Changing a minibinder against a Planctomycetota ferredoxin

The surface this binder covered, on a ferredoxin from Planctomycetota, was mostly loops rich in proline and cysteine, together with short helices that presented a tryptophan, aliphatic side chains and a few acidic groups. The binder was a helical protein of 84 residues. All complexes here were modeled, and all binding outcomes are predictions, not measurements.

Target sequence: MAYYINADCIGCTICAKKCPVPCIWSNAVGQVAKPKEMHVIDPTLCIDCGVCATYCPVDCIQDETGIIRPKIEAKKRPVAIVHEDNCTGCEWCVDICPFNCLEMVEKESVDGEFFKIARDVRTKDCVACKLCEEVCVQKEAITIKWPDGEYCEEVGVPCTLENPNR

Starting binder: QLSPEERFERAERLMERLGYSRKEILRRLLFLAKKYPDSPEGRDAAIEFALMAEDPRRRKFAAAVLERRYGKEAGEEFYRRLLQ

The binder's first helix lay by target L45 and Q31, its second ran from target P22 to E134, and its third and fourth met target W92. Each variant was made from the baseline, the best design so far, and its changes were kept only if it ranked higher.

The first variant, A62W, enlarged a fourth-helix alanine that rested against target W92. Predicted affinity was lower, and the model could not place the binder reliably. A broad, rigid ring may be hard to fit so close to the target's tryptophan.

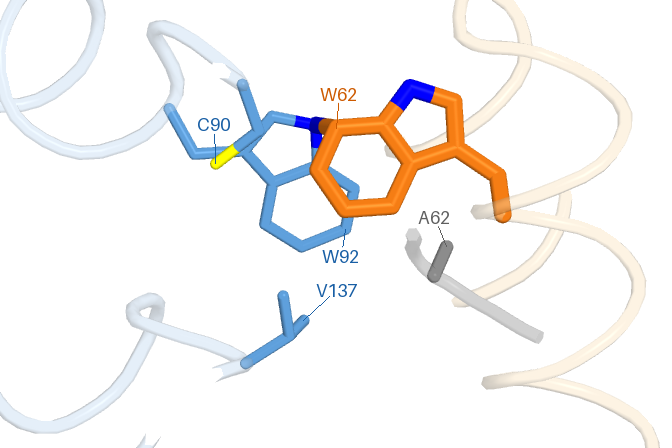
A62W near target C90, W92 and V137, with the old side chain gray, the new one orange and target residues blue. Dashes in these pictures mark polar contacts in a single prediction; a bond that most other predictions lack is treated as absent in the text.

R27D replaced a second-helix arginine that hydrogen-bonded to the backbone of target I96 and C97 and touched I96, P98 and L131. This variant ranked far lower, with no dependable pose. Aspartate is short and cannot donate hydrogen bonds to backbone carbonyls, which probably cost it the arginine's hold.

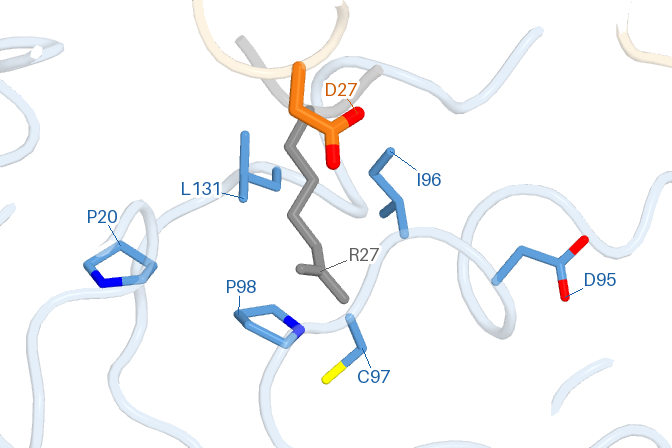
R27D laid onto the earlier pose, with target D95, I96, C97, P98 and L131.

A62R put arginine in place of the alanine beside target W92. Predicted affinity was about the same. In a different pose, R62 touched target W92 and V135 and hydrogen-bonded to the backbone of E134. Flexibility may let a long side chain fit here, though the new contacts brought no net gain.

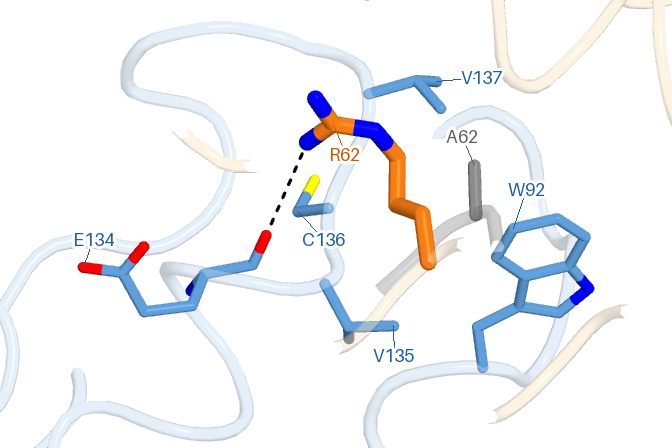
A62R near target W92, E134 and V135, with the old binder laid onto the new pose.

F31L/L32F swapped neighbors in the second helix, where F31 touched target I47 and L32 had no consistent partner. The pair was predicted to impair binding severely. No reliable complex emerged, so contacts could not explain the loss or assign it to either change.

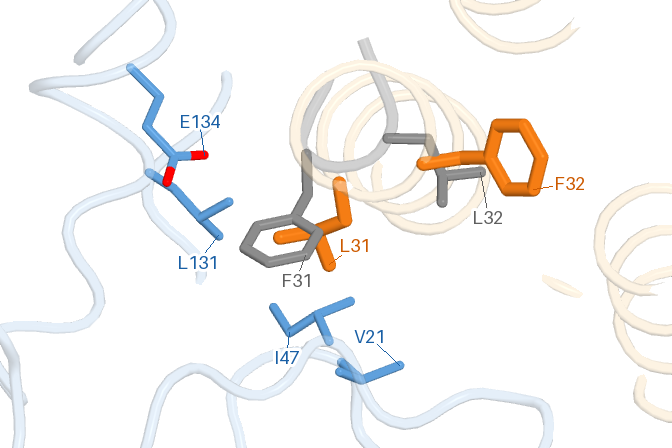
F31L/L32F laid onto the earlier pose, with target V21, I47, L131 and E134.

E24D/F49Y shortened a second-helix glutamate lying against target P22 and added a hydroxyl to a third-helix ring that met target W92 and V135. Predicted affinity was much lower, and the binder's placement was uncertain. Lost reach or a polar group in a hydrophobic contact could each have been responsible.

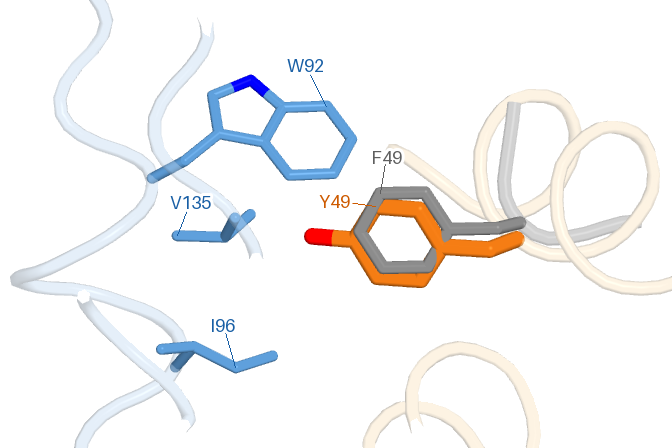
F49Y laid onto the earlier pose, with target W92, I96 and V135.

L18F altered a first-helix leucine in contact with target Q31. It ranked lower and gave no trustworthy pose. A stiff aromatic ring may suit this polar neighbor less well than a more pliable chain.

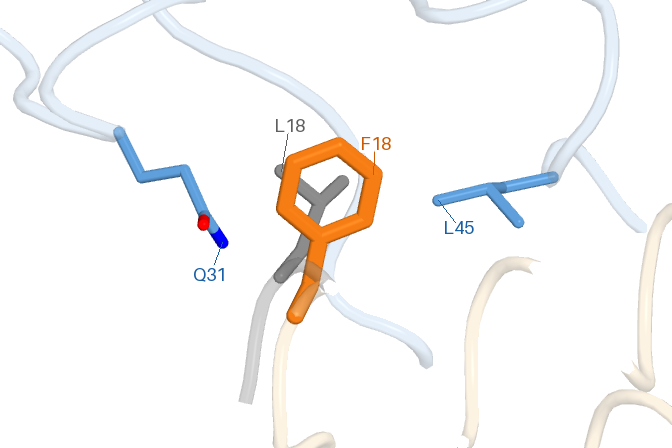
L18F laid onto the earlier pose, with target Q31 and L45.

M15W/F49I changed a first-helix methionine touching target L45, along with the phenylalanine on target W92 and V135. Predicted affinity fell sharply, and the model did not settle on a complex. Tryptophan may have crowded its site, or isoleucine may have covered too little of the target's ring.

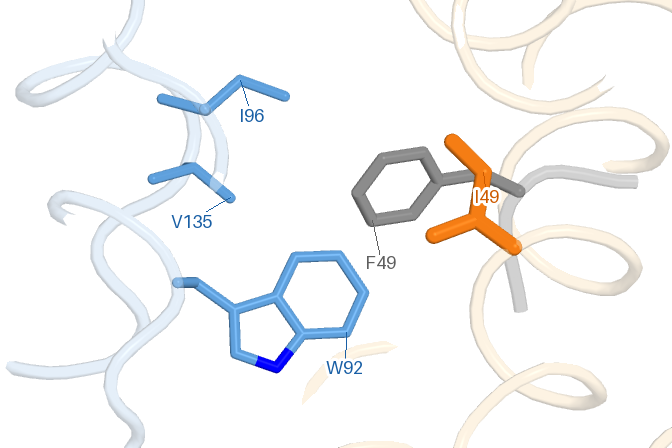
F49I laid onto the earlier pose, with target W92, I96 and V135.

L14M/R27K replaced a first-helix leucine on target L45 and the arginine bonded to the backbone of target I96 and C97. The variant ranked far lower and lacked a reliable pose. Lysine keeps the charge but not arginine's flat array of hydrogen-bond donors, a plausible cause, although L14M may have contributed.

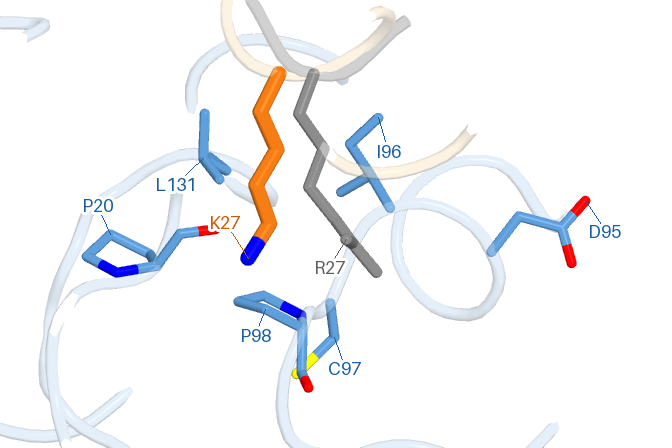
R27K laid onto the earlier pose, with target D95, I96, C97, P98 and L131.

L32F/R58E enlarged the leucine with no regular partner and reversed the charge of a fourth-helix arginine, which lay on target W92 and formed a salt bridge with D95. The pair was predicted to improve binding and became the baseline. F32 still had no consistent contact, and E58 only grazed target C90 and W92. Elsewhere, binder F31 gained target P20 and C129, while binder Y20 lost target V21. A slight reseating may have outweighed the lost salt bridge, but neither change can be credited alone.

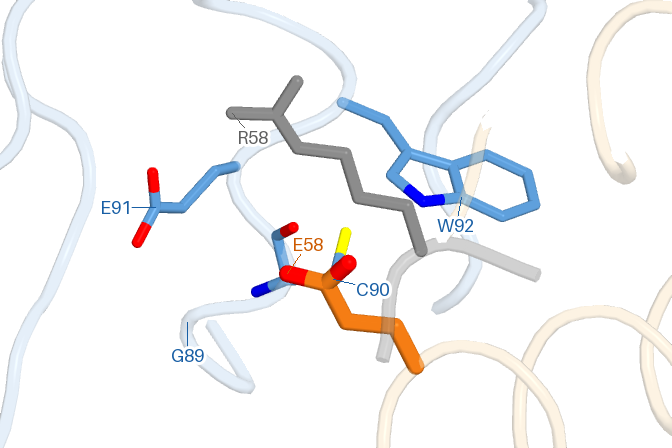
R58E near target G89, C90, E91 and W92, with the old binder laid onto the new pose.

F31L/F61R changed the phenylalanine now nestled among target P20, I47, C129 and L131, and a fourth-helix phenylalanine that brushed target T88 and V137. Predicted affinity was far lower. With no dependable pose, the effects of a smaller side chain at one site and a charge at the other could not be separated.

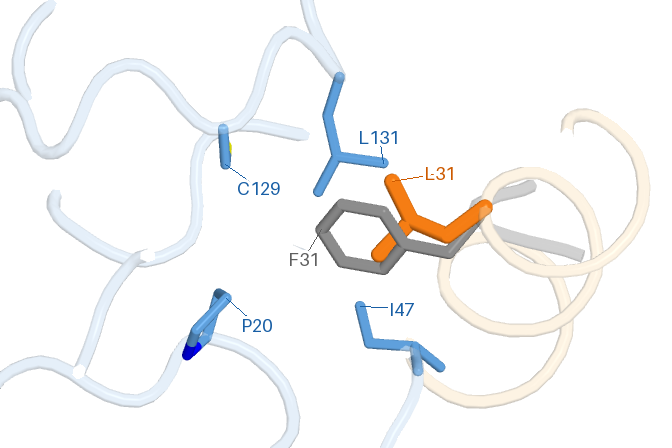
F31L laid onto the earlier pose, with target P20, I47, C129 and L131.

A11S/R28L replaced a first-helix alanine touching target T44 and a second-helix arginine that hydrogen-bonded to the backbone of target T44 and L45 and touched L45 and I47. This ranked much lower, and the pose was uncertain. Leucine's side chain cannot make those bonds, though serine might also have weakened the helix.

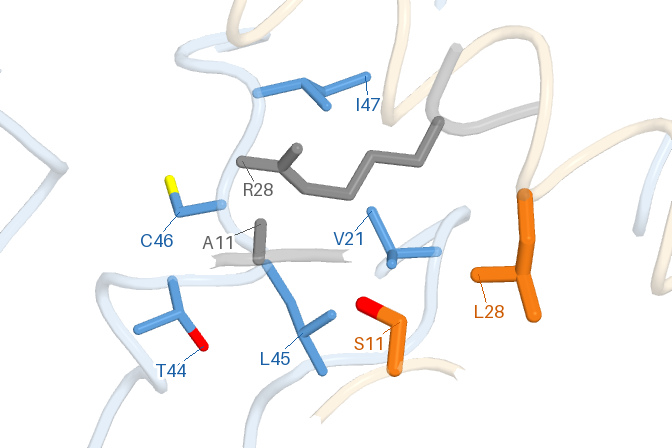
R28L and A11S near target V21, T44, L45, C46 and I47.

F61R on its own replaced the ring lightly touching target T88 and V137. It was predicted to impair binding greatly, leaving no reliable placement. This change could therefore account for the result of F31L/F61R. Such light contacts hardly explain the loss, but the ring may shield a nonpolar spot or support the binder's fold.

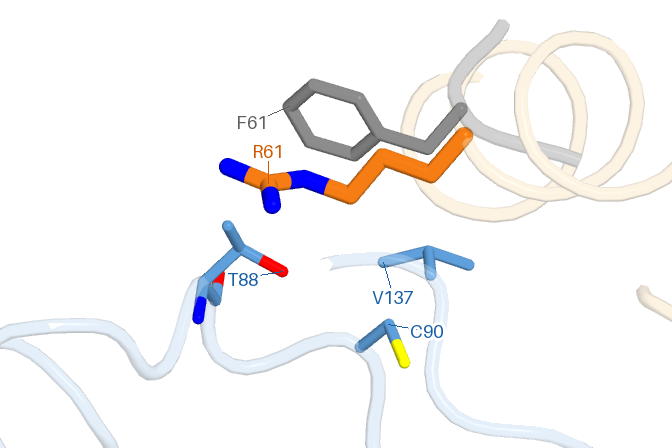
F61R laid onto the earlier pose, with target T88, C90 and V137.

L18K/Y20F changed the leucine on target Q31 and a loop tyrosine that hydrogen-bonded to the backbone of target P22 and touched P22, W25 and L45. The ranking was essentially unchanged, so the baseline stayed. K18 kept contact with target Q31 and added hydrogen bonds to Q31 and the backbone of A28, while F20 kept W25 and L45 but lost P22. Binder E58 gained contact with target W92, and binder M15 lost target L45. Gains and losses may have canceled.

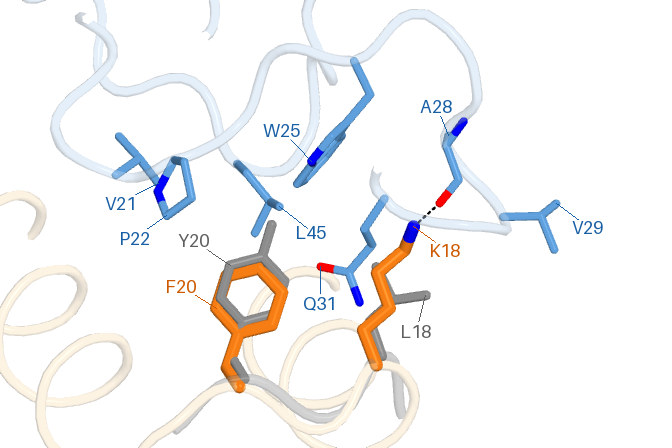
Y20F and L18K near target P22, W25, A28, Q31 and L45.

M52L altered a third-helix methionine with no persistent target contact. Predicted affinity was much lower, and no trustworthy complex formed. Interface contacts do not explain this; branched leucine may have disturbed the binder's own packing.

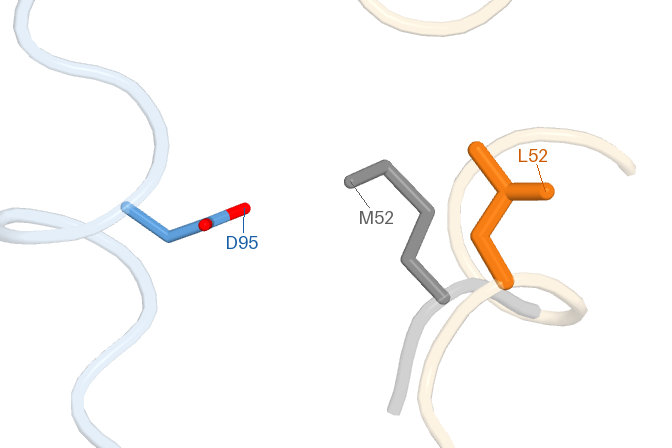
M52L laid onto the earlier pose, with target D95.

F31L alone trimmed the side chain among target P20, I47, C129 and L131. Predicted affinity was far higher, and this became the baseline. L31 kept the same partners, while binder R27 gained a hydrogen bond to the backbone of target D95, binder R28 reached target V21, and binder F49 reached D95. The smaller residue probably let the helices sit closer. Context mattered: F31L/L32F had ranked far lower when the binder still had R58.

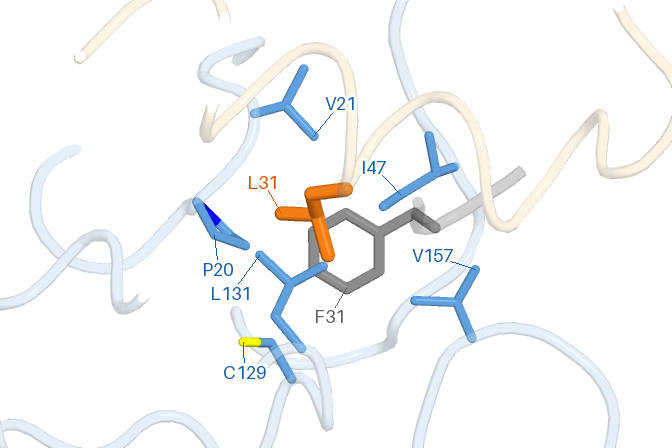
F31L near target P20, V21, I47, C129 and L131.

R17Y replaced a first-helix arginine that only skimmed target Q31. The variant ranked far lower. Y17 found no lasting partner, the pose shifted, and binder R28 lost target V21. The penalty may have come from that shift more than from the small local contact.

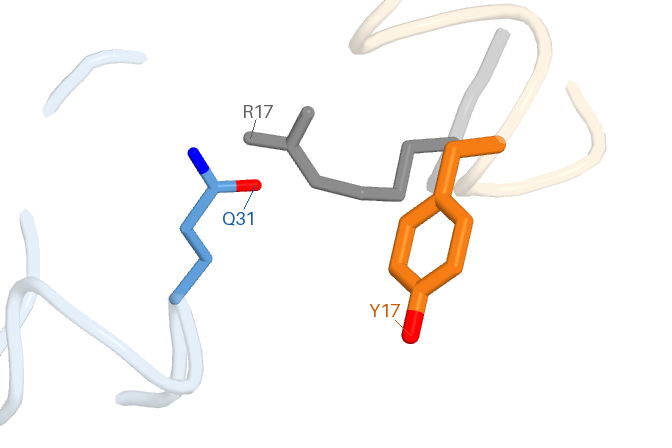
R17Y near target Q31.

The best design overall carried F31L/L32F/R58E and ranked far higher than the start, with a confidently modeled interface.

Final binder: QLSPEERFERAERLMERLGYSRKEILRRLLLFAKKYPDSPEGRDAAIEFALMAEDPRERKFAAAVLERRYGKEAGEEFYRRLLQ

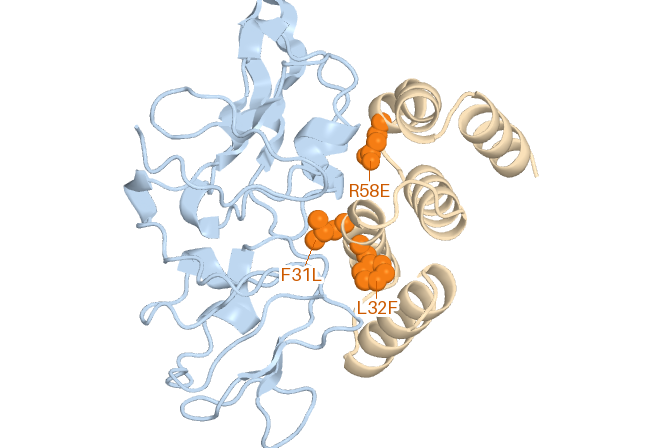
The final complex, with the target pale blue, the binder pale orange and side chains that differ from the start as orange spheres.

On this target, the predictions favor two hydrophobic anchors. One is binder position 31, where leucine fitted among target P20, I47, C129 and L131 better than phenylalanine once F32 and E58 were present. In the final model, binder F32 lay alongside it on target L45 and I47. The other surrounds target W92 and V137, covered by binder F49, A62, F61 and V65. Phenylalanine is favored over arginine at 61 and looks safest at 49, although its replacements there came only in paired changes.

Between the anchors, the predictions favor arginine at binder position 27, and more tentatively at 28, to hydrogen-bond with the target's backbone, at D95 and P98 in the final model. Binder R10, K23, K34, K35 and R69 formed salt bridges with the surrounding acidic residues. Charge matching alone was a poor guide, however, since binder E58 was retained close to target D95.

The predictions argue against aspartate at binder position 27, tryptophan at 62, and aromatic replacements at 17 and 18. They also favor keeping binder M52, even though it had no consistent contact with the target.